Student: A phenylalanine sits on a strand of our target, near isoleucines and acidic side chains. The protein is TrmO, a tRNA methyltransferase from a Rhodospirillaceae bacterium, possibly just one domain of it.

Target sequence: MPQTASVTYIGKIITPYQNTDQCPGQARPENGTCQIVVNEEFAPAIQGLKIGGHIQVLYWFNQADRTALQRIPKWSKNNEMRGVFSIRSPMRPNPIALSTVEIFAIDENILTVTSMDCIDGTPLLDIKPYINQLEK

Starting nanobody: QVKLQESGGGLVQPGGSLRLSCASSVPLSSLSFMGWYRQAPGKQRELVAGIARSGFSIYADSVKGRFTISRDDAKNTVFLQMNSLTTEDTAVYYCNADKISPSKLSRYWGQGTQVTVSS

In silico complex, binder last:
Amino acid sequence: MPQTASVTYIGKIITPYQNTDQCPGQARPENGTCQIVVNEEFAPAIQGLKIGGHIQVLYWFNQADRTALQRIPKWSKNNEMRGVFSIRSPMRPNPIALSTVEIFAIDENILTVTSMDCIDGTPLLDIKPYINQLEK
Amino acid sequence: QVKLQESGGGLVQPGGSLRLSCASSVPLSSLSFMGWYRQAPGKQRELVAGIARSGFSIYADSVKGRFTISRDDAKNTVFLQMNSLTTEDTAVYYCNADKISPSKLSRYWGQGTQVTVSS
Repeated sequence: MPQTASVTYIGKIITPYQNTDQCPGQARPENGTCQIVVNEEFAPAIQGLKIGGHIQVLYWFNQADRTALQRIPKWSKNNEMRGVFSIRSPMRPNPIALSTVEIFAIDENILTVTSMDCIDGTPLLDIKPYINQLEK
Repeated sequence: QVKLQESGGGLVQPGGSLRLSCASSVPLSSLSFMGWYRQAPGKQRELVAGIARSGFSIYADSVKGRFTISRDDAKNTVFLQMNSLTTEDTAVYYCNADKISPSKLSRYWGQGTQVTVSS
């Protein structure tokens, strides 16, 4: 049997998008803002985040097809199948999404950040500080 | 209920300036974020500039260095100073405000003000 571990959702992401067709292809400042709501029991973990700082947000595409190992990416011009680890498809064995966002406001357990690419209510898995050498 | 009223739009020549205002019916301190969006004909609405309750500001790449967003909490008003305008800035500009609670984002929009940059 494959080894597994469990995670606890630590919050949710609030966006204006009700379905995947409304979502932008990637997080960009021109798409506006959204909120990250950290569950109150985890709110102390926000200590040390700063307005103007960047964070990496891990969230869960809970409606994804988790059996997918290869797909034709939406941006493909030649319809070539690619392994999901070589593309940013939400359809993958563990549909963990990653976005780097800028913090605009911190109001108790709620972060206002640059817009994200997910539907309203998407589960939050984790927040990590931005590491400068991993970003262009 | 949050009502937003834009003003300051109009016709201006390339290289000119305009200052947009957005008056809020509620104190700005009750809003988590205010922004200016724009929409040109046939294009999607895009965020141009935003300002958080803290005063922290963000800008679209296309307007950085030319536009400045600011707020005056005493007047319940957010401003967008637009300098060095080009024809690509022609659009309807909308004021937006976000009001948050732990379970809900409420977004409010003004009716828009036309900015036309032409010679």

Tutor: That is the target's Phe104, numbering each chain sequentially, without an antibody scheme. Every structure and binding effect here is computed rather than measured. Each trial is compared with the parent, the best design so far.

Student: The starting nanobody has no reliable pose, so no contacts to go on. If we make F56P in CDR2 and K104M in CDR3, do we lose affinity?

Tutor: Yes, predicted affinity falls. There is still no pose to explain why.

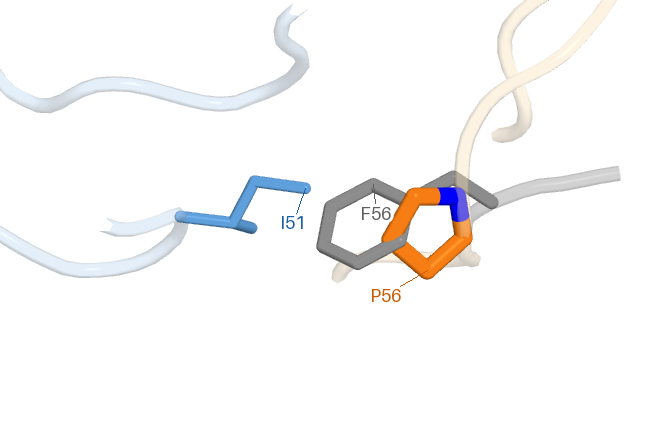
F56P near target Ile51, the old binder overlaid on the new pose, with the old side chain gray, the new orange and target residues blue. In every panel, a dashed line is a polar contact in that particular model; the discussion ignores those that don't recur across predictions.

Student: Predict the consequence of R107S, in CDR3, for target engagement.

Tutor: Probably weaker engagement. A long, charged side chain becomes short and neutral, but the model cannot place either version.

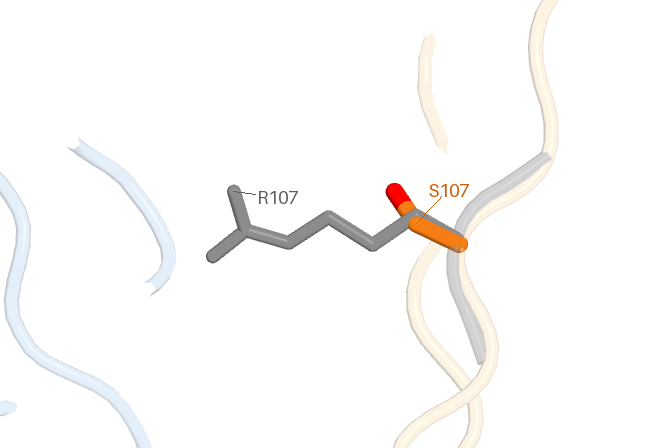
R107S, with the old binder overlaid on the new pose and no target residue close enough to draw.

Student: Is binding better after A52S in CDR2 and P102V in CDR3, or not?

Tutor: It's predicted to be worse. The pose stays uncertain, and neither change can be singled out.

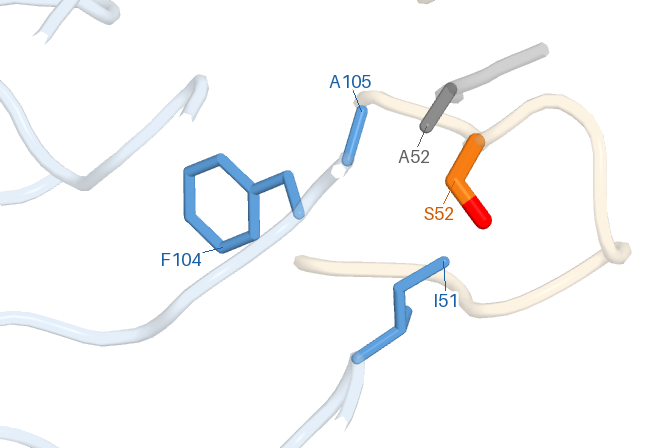
A52S with target Ile51, Phe104 and Ala105.

Student: True or false: R107L would cost the binder some binding.

Tutor: True, in the prediction. A hydrophobic replacement fails to settle the pose, just as serine does.

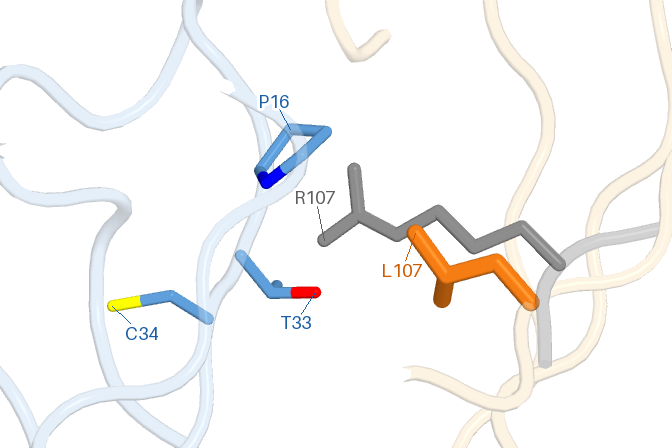
R107L with target Pro16, Thr33 and Cys34.

Student: Do F56W, I100L in CDR3 and R107S together undermine the parent?

Tutor: Yes, computed binding weakens, again without interpretable contacts. R107S is unfavorable alone, so we learn little about the other two.

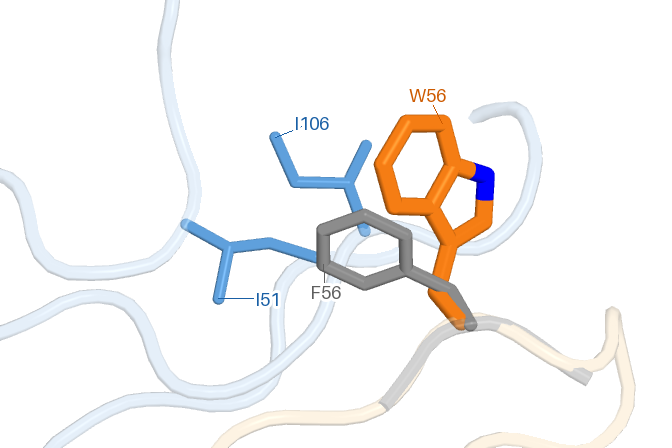
F56W near target Ile51 and Ile106, with the old binder overlaid on the new pose.

Student: If we make F56Y alone, do we lose affinity?

Tutor: No, we gain predicted affinity, and a credible pose appears. Binder Tyr56 lies against the target's Ile51, Gly52 and Phe104 and hydrogen-bonds to its Glu102. Tyrosine keeps the ring and adds a hydroxyl, which plausibly anchors it at the polar edge of a hydrophobic patch. This becomes the parent.

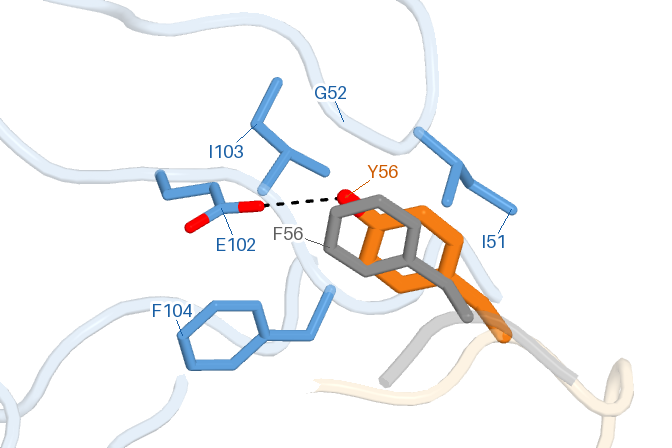
F56Y with target Ile51, Gly52, Glu102, Ile103 and Phe104.

Student: Binder Phe33, in CDR1, rests on target Thr33, Phe104 and Thr112. Binder Ile58, in CDR2, also meets Phe104, and Asp98, in CDR3, hydrogen-bonds to target Thr33. What do F33T, I58L and D98I do to engagement?

Tutor: They probably strengthen it, and all three carry forward. Binder Thr33 and Leu58 both contact target Phe104, while Ile98 just grazes target Gln35. Elsewhere, binder Ser32 gains a hydrogen bond to target Asp107, Ala52 reaches Phe104, and Tyr56 now packs against Glu102. Binder Arg107 loses its bond to the backbone of target Thr33. Removing a bulky ring may let the loops settle closer, but no change is isolated.

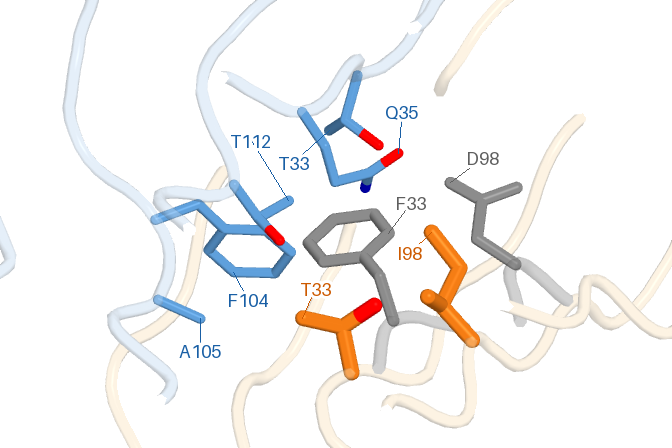
F33T and D98I with target Thr33, Gln35, Phe104, Ala105 and Thr112.

Student: In CDR2, binder Ser54 brushes target Ile51, and Leu58 leans on target Phe104. Is binding better after S54K and L58P, or not?

Tutor: It's modelled as far worse, with no dependable pose. Proline may distort the backbone beside Phe104, or lysine may be unwelcome near Ile51.

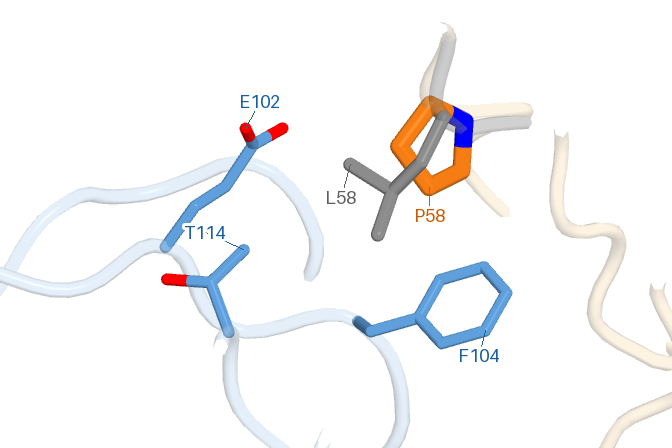
L58P overlaid on the parent's pose, with target Glu102, Phe104 and Thr114.

Student: Binder Ser32 bonds to target Asp107, binder Ile51 in CDR2 skims Phe104, and Tyr56 covers its patch and bonds to Glu102. True or false: S32K, I51V and Y56L would cost binding.

Tutor: True, the predicted loss is large, and the pose becomes uncertain. Leucine lacks both tyrosine's ring and its hydroxyl, and lysine may be too long to replace serine, though the blame can't be apportioned.

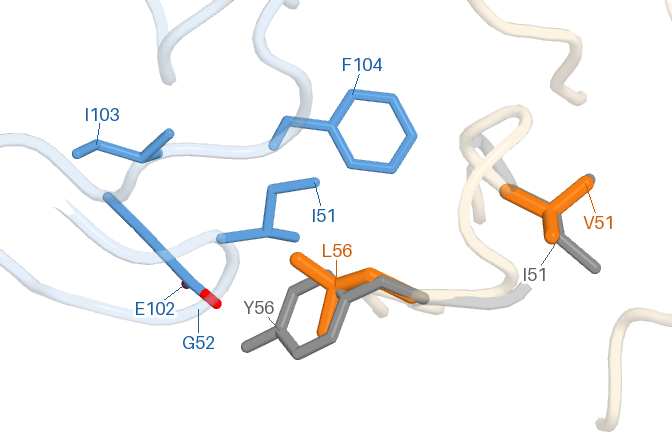
Y56L and I51V overlaid on the parent's pose, with target Ile51, Gly52, Glu102, Ile103 and Phe104.

Student: Binder Ala52 and Leu58 both sit against target Phe104. Do A52Y and L58N undermine what the parent does well?

Tutor: Yes, severely, by the prediction, and no convincing pose remains. Tyrosine may overfill alanine's space, while asparagine offers the target's ring a polar group in place of a hydrophobic one.

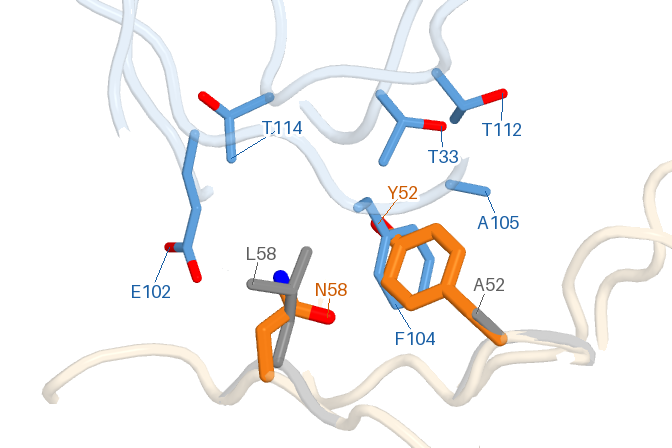
A52Y and L58N overlaid on the parent's pose, with target Glu102, Phe104, Ala105 and nearby threonines.

Student: Binder Ser57, in CDR2, has no lasting contact, and Leu105, in CDR3, touches target Gln35. If we make S57T and L105V, do we lose affinity?

Tutor: No, we are predicted to gain it, and both changes join the parent. Thr57 only glances off target Phe104, but Val105 nestles against target Ile14 and Ile110 as well as Gln35. The shorter, branched side chain seems to fit this hydrophobic spot better, although Thr57 may contribute.

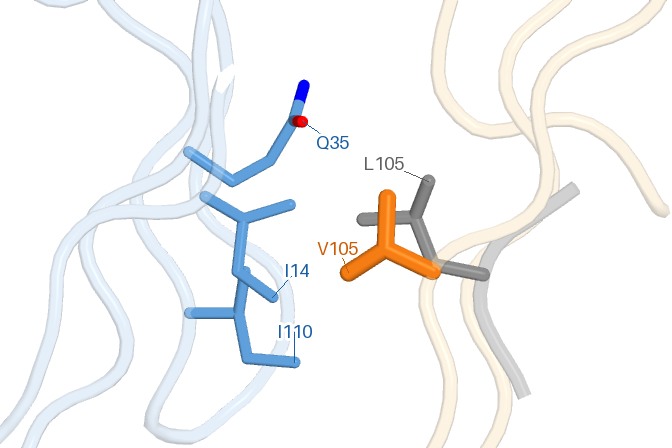
L105V with target Ile14, Gln35 and Ile110.

Student: Binder Tyr56 and Val105 hold those contacts, and binder Arg107 now hydrogen-bonds to target Gln35. Predict the consequence of Y56S, V105T and R107M.

Tutor: Probably weaker engagement. Ser56 scarcely reaches target Ile51 and Phe104 and loses the Glu102 bond. Thr105 keeps Gln35 but neither isoleucine, Met107 makes no stable contact, and binder Leu58 slips off target Glu102. Threonine is shaped like valine, so polarity may be the trouble there, but any of these losses could matter.

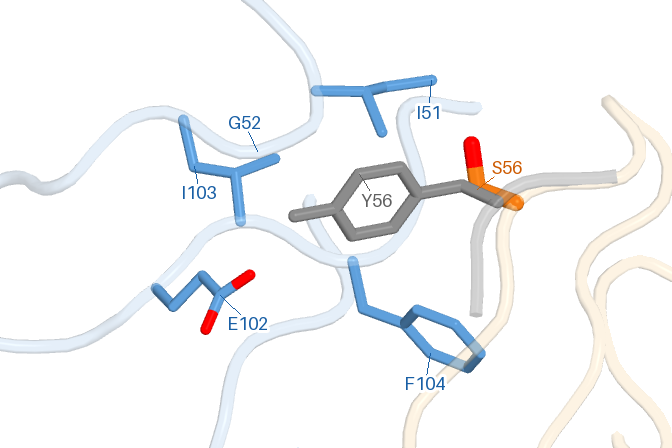
Y56S with target Ile51, Gly52, Glu102, Ile103 and Phe104.

Student: Binder Ala52 still adjoins target Phe104. Is binding better after A52K alone, or not?

Tutor: It's expected to be far worse, and the model can no longer place the binder. Lysine probably brings too much bulk, plus a charge, into a snug hydrophobic space. Crowding would fit the tyrosine trial too, though it doesn't explain the earlier serine result, which had a second change and no pose.

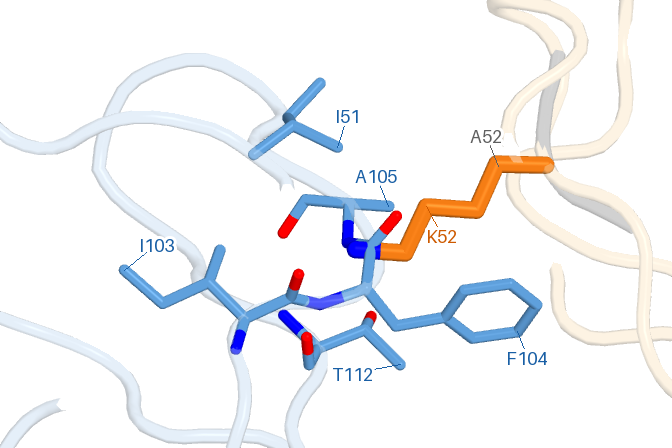
A52K overlaid on the parent's pose, with target Ile51, Ile103, Phe104, Ala105 and Thr112.

Student: Binder Leu58 contacts target Glu102 and Phe104, Ile100 lies on target Asp107 and Ile110, and Arg107 bonds to Gln35. True or false: L58I, I100Y and R107F would cost binding.

Tutor: True, modelled binding drops. Ile58 keeps only Phe104. Tyr100 retains its neighbors and adds a hydrogen bond to target Asn109, while binder Phe107 packs against target Ile14 and Gln35 without arginine's bond. The gains apparently don't repay the losses.

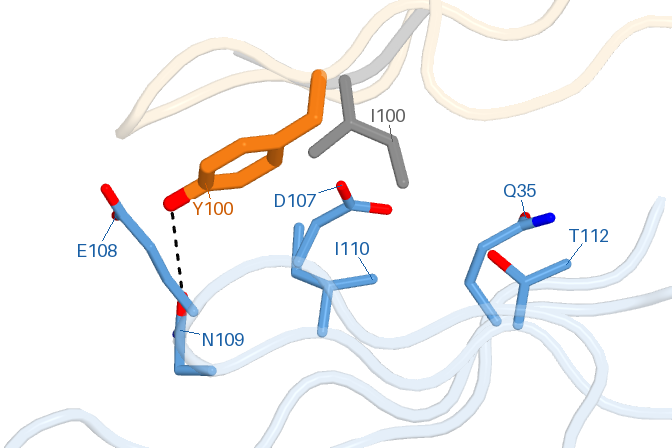
I100Y with target Gln35, Asp107, Glu108, Asn109, Ile110 and Thr112.

Student: Binder Ile100 remains against target Asp107 and Ile110. Does I100K alone undermine the parent?

Tutor: Yes, predicted binding is far worse. Yet Lys100 keeps both contacts, forms a salt bridge with Asp107 and hydrogen-bonds to target Thr112. The contacts don't explain the drop. Perhaps stripping water from a charge beside Ile110 costs more than those bonds return.

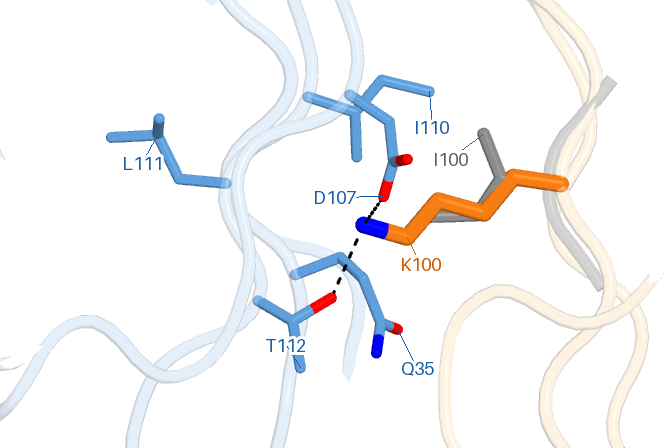
I100K with target Gln35, Asp107, Ile110, Leu111 and Thr112.

Student: Which design is best overall?

Tutor: The one carrying F33T, F56Y, S57T, I58L, D98I and L105V. Its predicted binding is far better than the start's, though the interface is modelled with only moderate confidence.

Final nanobody: QVKLQESGGGLVQPGGSLRLSCASSVPLSSLSTMGWYRQAPGKQRELVAGIARSGYTLYADSVKGRFTISRDDAKNTVFLQMNSLTTEDTAVYYCNAIKISPSKVSRYWGQGTQVTVSS

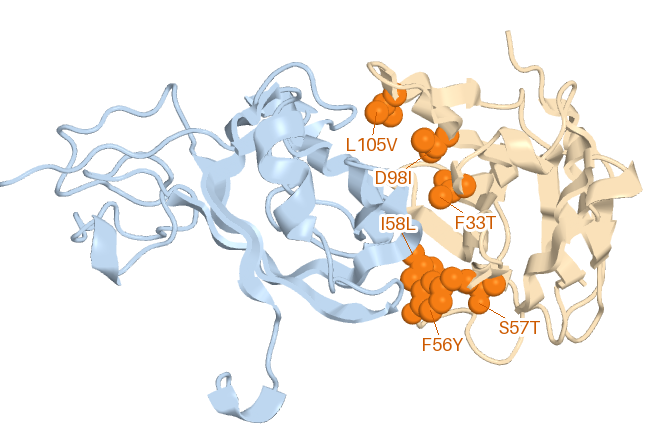
The final complex, target pale blue and binder pale orange, with side chains that differ from the start as orange spheres.

Student: What does this target want from a binder?

Tutor: The predictions favor surrounding its Phe104 with binder Thr33, a small Ala52, a hydrophobic Leu58 and Tyr56, whose hydroxyl reaches target Glu102. Tyrosine is the one gain traced to a single change. Around target Ile14 and Ile110, they favor branched hydrophobic side chains, as in binder Val105 and Ile100.

Polar partners complete the modelled interface. Binder Ser32 hydrogen-bonds to target Asp107, Arg53 forms a salt bridge with it, and binder Arg107 bonds to target Gln35. Framework Tyr37, Glu46 and Leu47 meet the target around Glu30 and Gly32, though no trial tests them.

The predictions argue against lysine at binder positions 52 and 100, even when it makes a salt bridge. Less directly, they disfavor other bulky residues at 52, losing the tyrosine at 56 or the arginine at 107, proline or asparagine at 58, and a polar side chain at 105.